Binder variants against a bacterial DUF4177 domain-containing protein

The target was a DUF4177 domain-containing protein from bacteria.

Target sequence: MVEYKVIETSIVTDETLERILNEGTRQGWLFERIQFAMYEGSKRPGMAFVLFTRELPLAAQDSMAP

Starting minibinder sequence: MTKKERAQVLRNQLRAYADAMDKEGLKRVLADSQELLRELQAQMAALGEPNEELQKLANKVLIIIKFAEFFIEVVEEAEAQ

Here is the predicted structure of the unmutated complex.
Amino acid sequence: MVEYKVIETSIVTDETLERILNEGTRQGWLFERIQFAMYEGSKRPGMAFVLFTRELPLAAQDSMAP
Amino acid sequence: MTKKERAQVLRNQLRAYADAMDKEGLKRVLADSQELLRELQAQMAALGEPNEELQKLANKVLIIIKFAEFFIEVVEEAEAQ
Repeated sequence: MVEYKVIETSIVTDETLERILNEGTRQGWLFERIQFAMYEGSKRPGMAFVLFTRELPLAAQDSMAP
Repeated sequence: MTKKERAQVLRNQLRAYADAMDKEGLKRVLADSQELLRELQAQMAALGEPNEELQKLANKVLIIIKFAEFFIEVVEEAEAQ
């Protein structure tokens, strides 16, 4: 079973995104992708959504399933 | 040049090419960053155990890759006017 985690930030800098990734991977999450969103008239992203996944072992999935 | 130094060079190039709207430069950064990430992942796999410093460096390179992909799209959309 795969679990998902999404972290949203309105501070879209490499420093902030690195902090988010490092914390997520330290907690055992696997980084999958980032989705950027632009505000109209901007040349830089206004939002980013960081997606993580985590696979559960088969035995643990029975005891941790929602 | 160490992998850490390569990542910093790529980060600096990313900023310069993004500021210049230089699609070909961004594509070079993307390709070089993808190669560096592959090397880091192979290094971590060869160790056979978690390594926090290598994982942090891989995360830095991943962010460079994602920004490069994004800015390439921005330039391509501007060219499609």

All structures and binding effects here were predicted, not measured, and may be mistaken.

Trial 1. Phe67→Trp + Phe70→Trp were made in helix 3 of the starting binder. Phe67 had touched target Val12, Thr13, Asp14, Leu17 and Phe36, and Phe70 had rested on target Phe36, Met38 and Pro45. Predicted affinity was about the same, so the start remained the running best. Trp67 hydrogen-bonded to target Asp14 and reached Pro45 but left Thr13, while Trp70 added a hydrogen bond to the target's Lys43 backbone. Lost packing, including that of binder Ile63 on target Asp14, may have offset these gains.

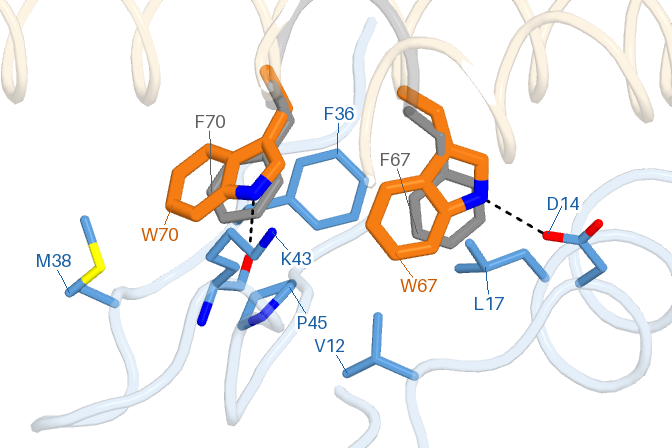
Phe67→Trp + Phe70→Trp, with old side chains in gray, new ones in orange, and target residues including Asp14, Phe36 and Lys43 in blue. The close-ups each come from a single predicted structure, whose polar contacts are dashed; the text goes by what most predictions agree on, which may be fewer bonds.

Trial 2. Ile63→Asn + Phe67→Tyr changed positions a turn apart on binder helix 3. Ile63 had lain against Asp14, Leu17, Glu18 and Leu21 of the target helix, beside the patch covered by binder Phe67. The variant was a far poorer predicted binder and was dropped. It could not be placed reliably on the target. Both replacements added polar groups where hydrophobic packing had been, a plausible cost, but their effects were not separated.

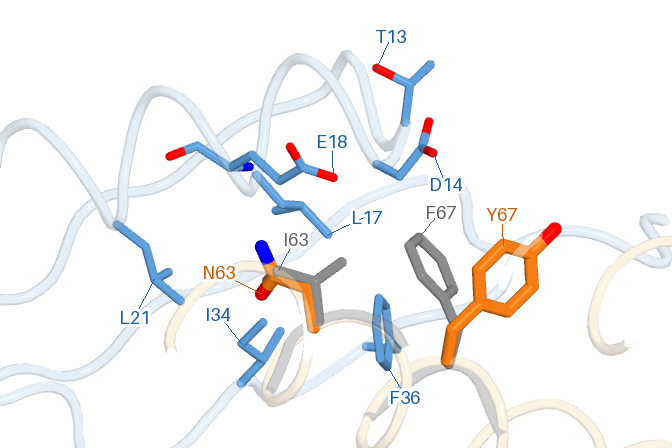
Ile63→Asn + Phe67→Tyr laid onto the earlier design's pose, with target Asp14, Leu17, Leu21 and Phe36.

Trial 3. Lys56→Glu + Phe70→Asn altered binder helix 3, where Lys56 had touched target Asn22 and Phe70 had covered target Phe36, Met38 and Pro45. Predicted affinity was higher, and this became the running best. Glu56 still touched target Asn22, whereas Asn70 kept only target Phe36. On binder helix 1, Arg11 gained a salt bridge to target Glu18, and Arg15 gained one to target Asp14. The binder may have settled differently, though neither replacement could be credited alone.

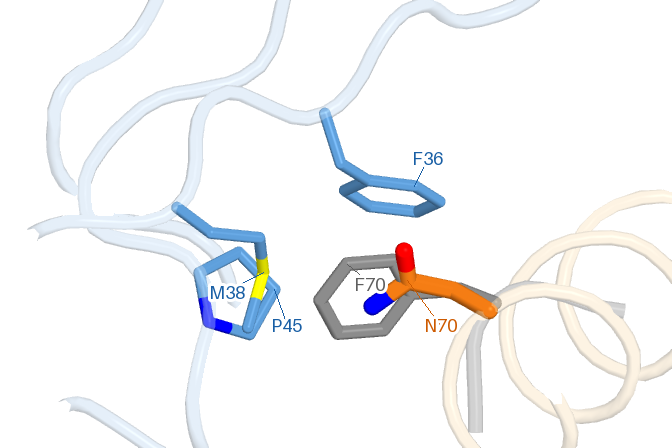
Phe70→Asn beside target Phe36, Met38 and Pro45.

Trial 4. Asn59→Tyr + Phe67→Tyr were tried together. Binder Asn59 had leaned on target Leu21 and hydrogen-bonded to Asn22 and Thr25, while binder Phe67 had occupied the patch around target Leu17 and Phe36. Predicted affinity came out far lower, and neither was kept. No dependable binding arrangement emerged. Tyr67 had also featured in trial 2, suggesting that its hydroxyl suited the patch poorly, but each time another replacement could have been responsible.

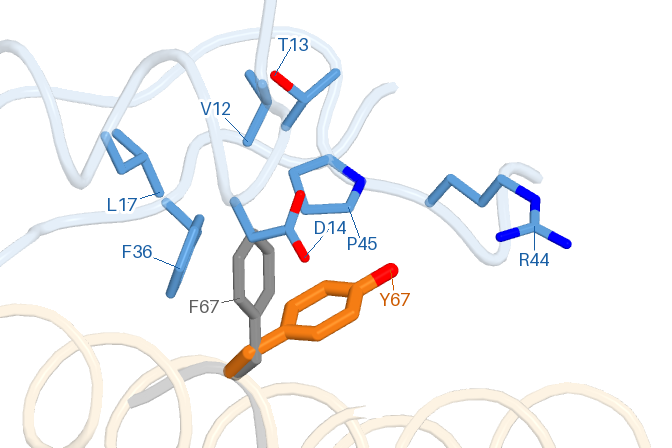
Phe67→Tyr superimposed on the earlier design's pose, near target Val12, Leu17, Phe36 and Pro45.

Trial 5. Leu62→Phe + Ile63→Met replaced adjacent binder residues, the first touching Phe31 on a target strand and the second the target helix around Leu17 and Leu21. The result was a much poorer predicted binder, leaving the running best in place. Its position on the target was too uncertain to assign contacts. Both new side chains were hydrophobic, so size or shape probably mattered at one or both sites.

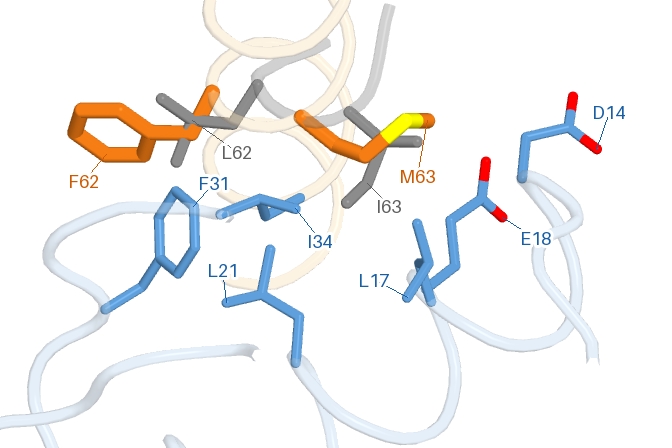
Leu62→Phe + Ile63→Met with target Leu17, Leu21, Phe31 and Ile34.

Trial 6. Ile63→His was made alone, at the binder position facing target Asp14, Leu17, Glu18 and Leu21. Predicted affinity was far lower, and histidine was discarded. Again the modelled complex was unreliable, but here a single replacement accounted for the loss. A broad, polar ring probably fitted badly against the target's leucines.

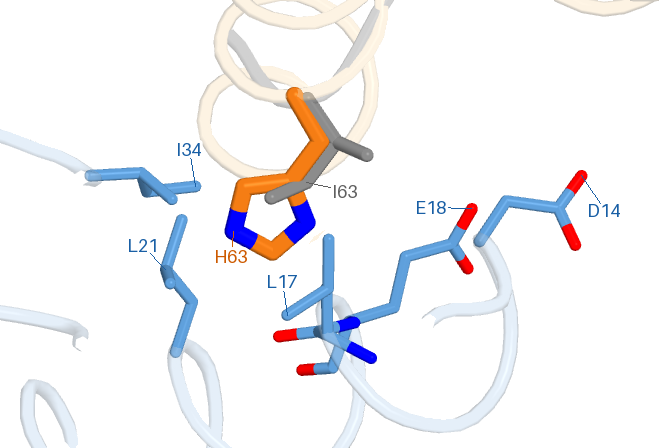
Ile63→His laid onto the earlier design's pose, among target Asp14, Leu17, Glu18 and Leu21.

Trial 7. Ile63→Val shortened the same binder side chain, which had spanned the target helix from Asp14 to Leu21. This gave a better predicted binder and a new running best. Val63 retained target Asp14, Leu17 and Glu18 but no longer reached Leu21, so the contacts alone did not explain the gain. Valine is hydrophobic and branched near the backbone, like isoleucine, and being one carbon smaller may have eased crowding between the helices.

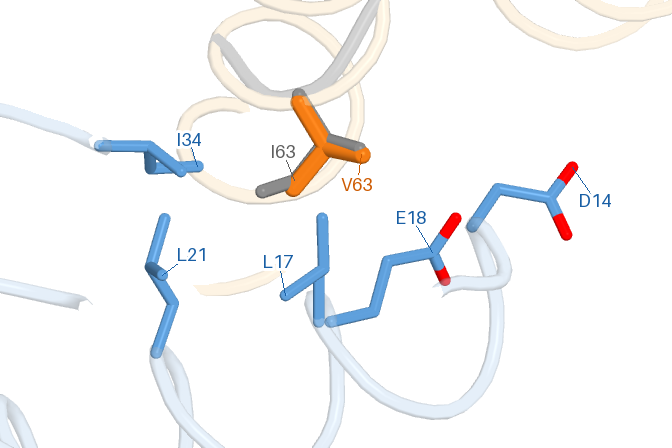
Ile63→Val facing target Asp14, Leu17, Glu18 and Leu21.

Trial 8. Glu56→His + Val63→Ile came next. In the running best, Glu56 touched target Asn22 and by now formed a salt bridge with target Arg26, while Val63 met target Asp14, Leu17 and Glu18. The pair had lower predicted affinity and was set aside. His56 kept the Asn22 contact without the bridge, and Ile63 regained target Leu21. Undoing trial 7 was a plausible cause, although histidine's share was unknown.

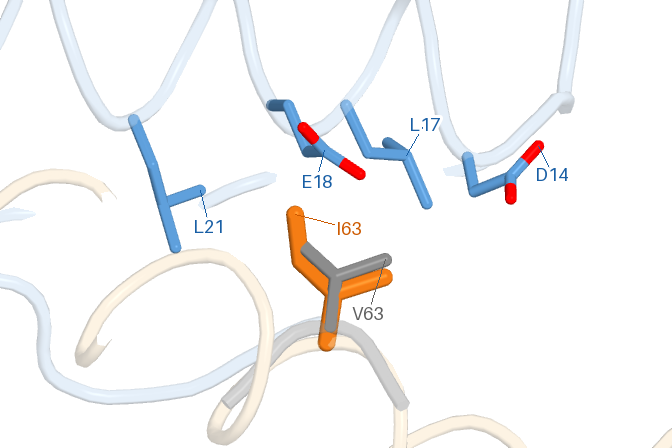
Val63→Ile against target Asp14, Leu17, Glu18 and Leu21.

Trial 9. Arg15→Phe + Lys66→Ser removed positive charges from binder helices 1 and 3. Arg15 had formed a salt bridge with target Asp14, and Lys66 had stretched across target strand residues Phe31, Ile34 and Phe36. Predicted affinity was higher, and both replacements were carried forward. Phe15 rested against target Asp14, Ser66 kept target Ile34 and Phe36, and binder Val63 now reached target Leu21. Taking a long, charged side chain off a hydrophobic surface may have allowed a closer fit, but neither replacement was tested alone.

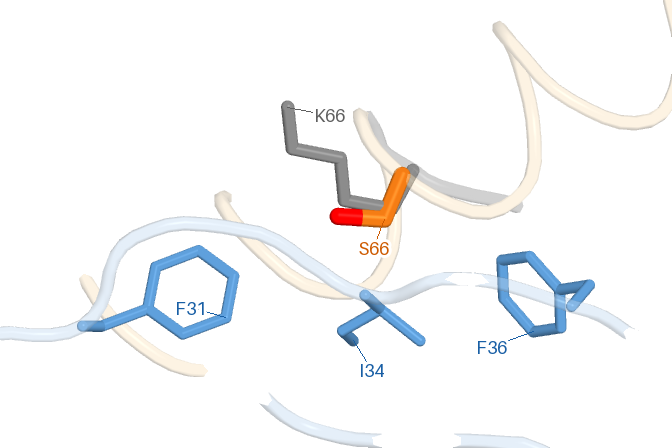
Lys66→Ser over target Phe31, Ile34 and Phe36.

Trial 10. Asn59→His changed the binder residue that touched target Leu21 and hydrogen-bonded to Asn22 and Thr25. Predicted affinity hardly moved, and Asn59 stayed. His59 preserved those interactions and added packing against target Thr25, while binder Val63 lost target Leu21. Histidine can donate and accept hydrogen bonds, which probably let it stand in for asparagine.

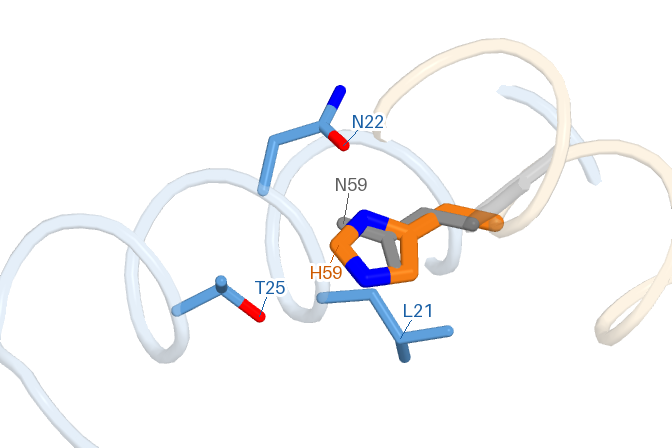
Asn59→His next to target Leu21, Asn22 and Thr25.

Trial 11. Arg11→Phe + Glu56→Leu exchanged charged binder residues for hydrophobic ones. Arg11 had formed salt bridges with target Asp14 and Glu15, and Glu56 had paired with target Arg26 while touching Asn22. This was a poorer predicted binder and was not retained. Phe11 and Leu56 still touched target Asp14 and Asn22, respectively, but the bridges were gone. Binder Phe15 also lost target Asp14, and binder Val63 lost target Leu21, so disturbed packing may have contributed alongside the change in charge.

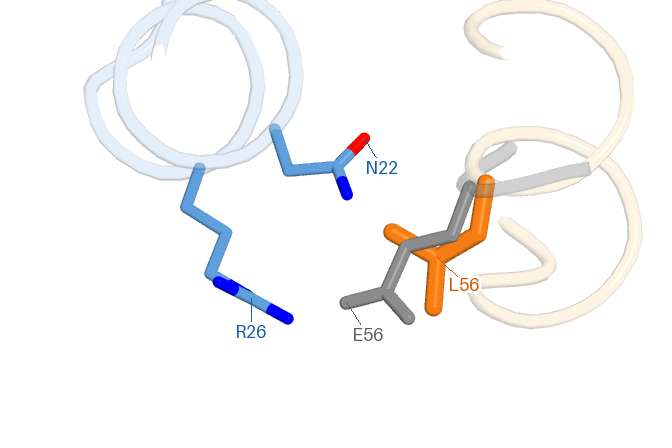
Glu56→Leu near target Asn22 and Arg26.

Trial 12. Arg11→Tyr + Lys60→Asp altered binder residues facing the acidic part of the target helix, where Arg11 had paired with target Asp14 and Glu15, and Lys60 with target Glu18. Predicted affinity was much lower, and the running best stood. Tyr11 hydrogen-bonded to target Asp14, while Asp60 put a negative charge close to target Glu18. Binder Phe15 and Phe67 both lost target Asp14, and Phe67 lost Thr13 too, although binder Phe71 reached target Pro45. Charge repulsion was a likely contributor, but was not isolated.

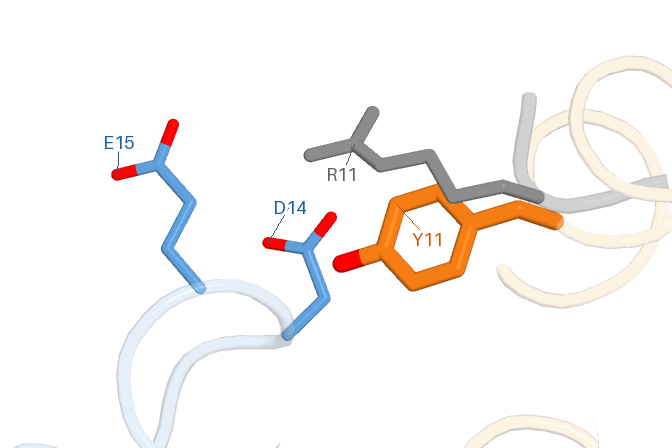
Arg11→Tyr beside target Asp14 and Glu15.

Trial 13. Met21→Phe was made in a binder loop that touched Lys43 in a target loop. The variant was a comparable predicted binder, so Met21 remained. Phe21 made the same contact and found no new partner. This site apparently accepted either a flexible hydrophobic chain or an aromatic ring.

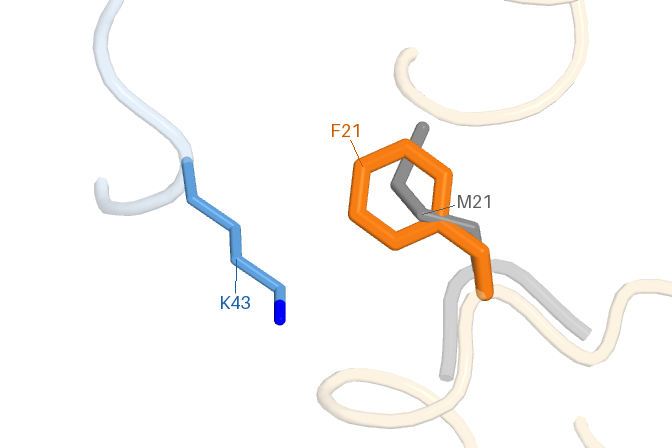
Met21→Phe alongside target Lys43.

Trial 14. Leu62→Ala trimmed the binder side chain resting on target Phe31. Predicted affinity was essentially unchanged, and the running best kept Leu62. Ala62 still touched target Phe31, suggesting that the extra bulk of leucine contributed little.

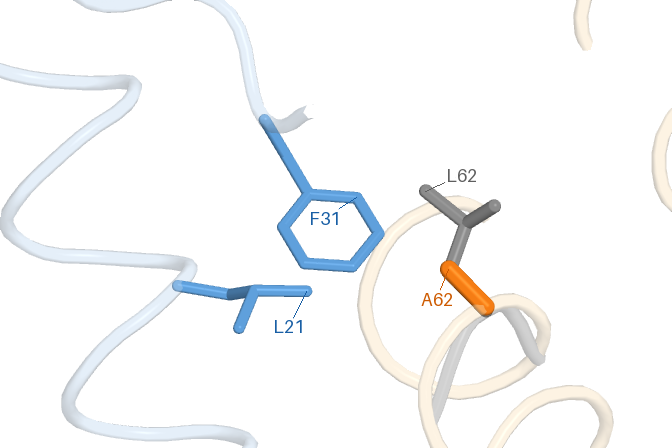
Leu62→Ala with target Leu21 and Phe31.

Trial 15. Glu56→Lys + Leu62→Ala combined that trimming with a charge reversal. Binder Glu56 had contacted target Asn22 and Arg26, and binder Leu62 target Phe31. There was no appreciable change in predicted affinity, and neither was adopted. Lys56 kept target Asn22 but lost the salt bridge, and Ala62 kept target Phe31. Since Ala62 alone had been neutral, the bridge to Arg26 seemed dispensable. This hinted that Phe70→Asn had mattered more in trial 3, though the surrounding sequence had since changed.

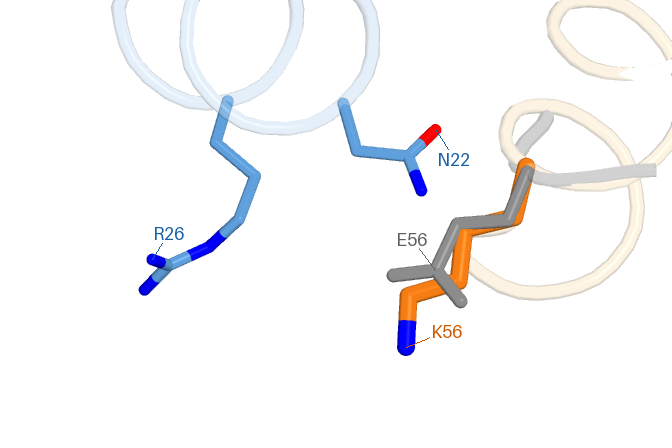
Glu56→Lys opposite target Asn22 and Arg26.

Trial 16. Asn70→Val put a small hydrophobic side chain where binder Asn70 had touched target Phe36. Predicted affinity stayed about level, and Asn70 was retained. Val70 likewise touched only target Phe36, while binder Phe71 gained a contact with target Arg44. Among these compact side chains, polarity appeared to make little difference.

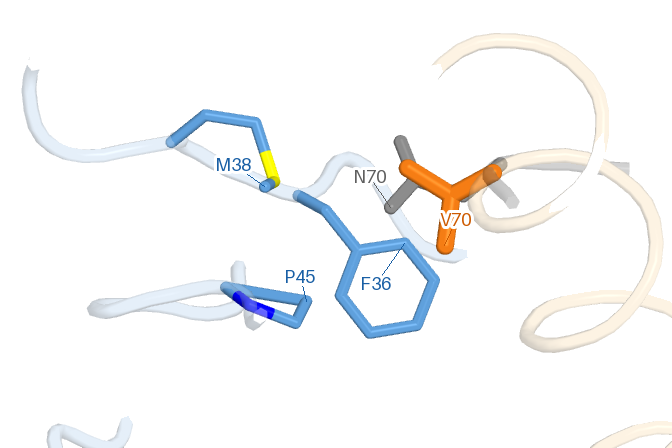
Asn70→Val near target Phe36, Met38 and Pro45.

Trial 17. Arg11→Met removed the binder charge paired with target Asp14 and Glu15. The variant was neither a better nor a poorer predicted binder, and Arg11 stayed. Met11 lay against target Asp14 without salt bridges, and binder Val63 and Phe67 lost their contacts with that residue. The bridges therefore seemed unnecessary on their own. The losses in trials 11 and 12 more likely involved the aromatic rings at position 11, the accompanying replacements, or both.

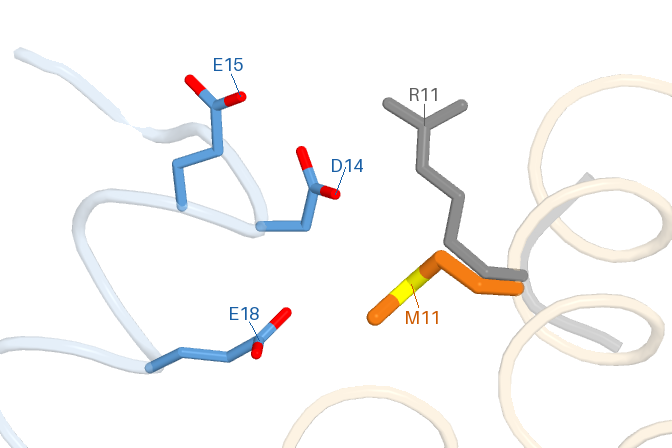
Arg11→Met with target Asp14, Glu15 and Glu18.

The best design overall came from trial 9 and carried Arg15→Phe + Lys56→Glu + Ile63→Val + Lys66→Ser + Phe70→Asn. Its predicted affinity was far higher than that of the start, and its interface was modelled with confidence.

Final sequence: MTKKERAQVLRNQLFAYADAMDKEGLKRVLADSQELLRELQAQMAALGEPNEELQELANKVLVIISFAENFIEVVEEAEAQ

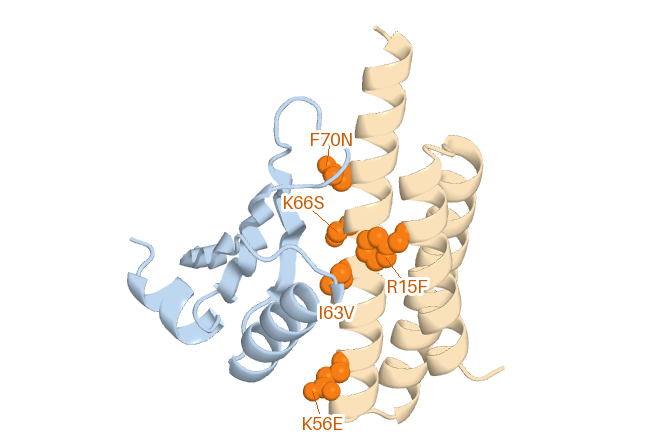
The whole final complex, with the target in pale blue, the binder in pale orange and the side chains that differ from the start as orange spheres.

The predictions favored an interface carried by binder helix 3, with a small, branched hydrophobic residue at position 63 against the target helix. Valine did better there than isoleucine, and histidine far worse. Binder Phe67 covered the patch around target Leu17 and Phe36, where tryptophan was tolerated in a paired replacement. Binder position 59 suited a hydrogen-bonding residue, asparagine or histidine, facing target Asn22 and Thr25, and Lys60 supplied a positive charge opposite target Glu18. Compact residues at binder positions 66 and 70, over the target strands, and phenylalanine at 15 were favored, though each arrived in a pair.

Binder positions 11, 21, 56 and 62 were more forgiving, accepting methionine, phenylalanine, lysine and alanine, respectively. Besides His63, the predictions argued most strongly against binders with Tyr67 alongside Asn63 or Tyr59, Phe62 alongside Met63, or Asp60 alongside Tyr11. Together they favored a snug hydrophobic center, free of added bulk or polarity at position 63, and no negative charge facing target Glu18.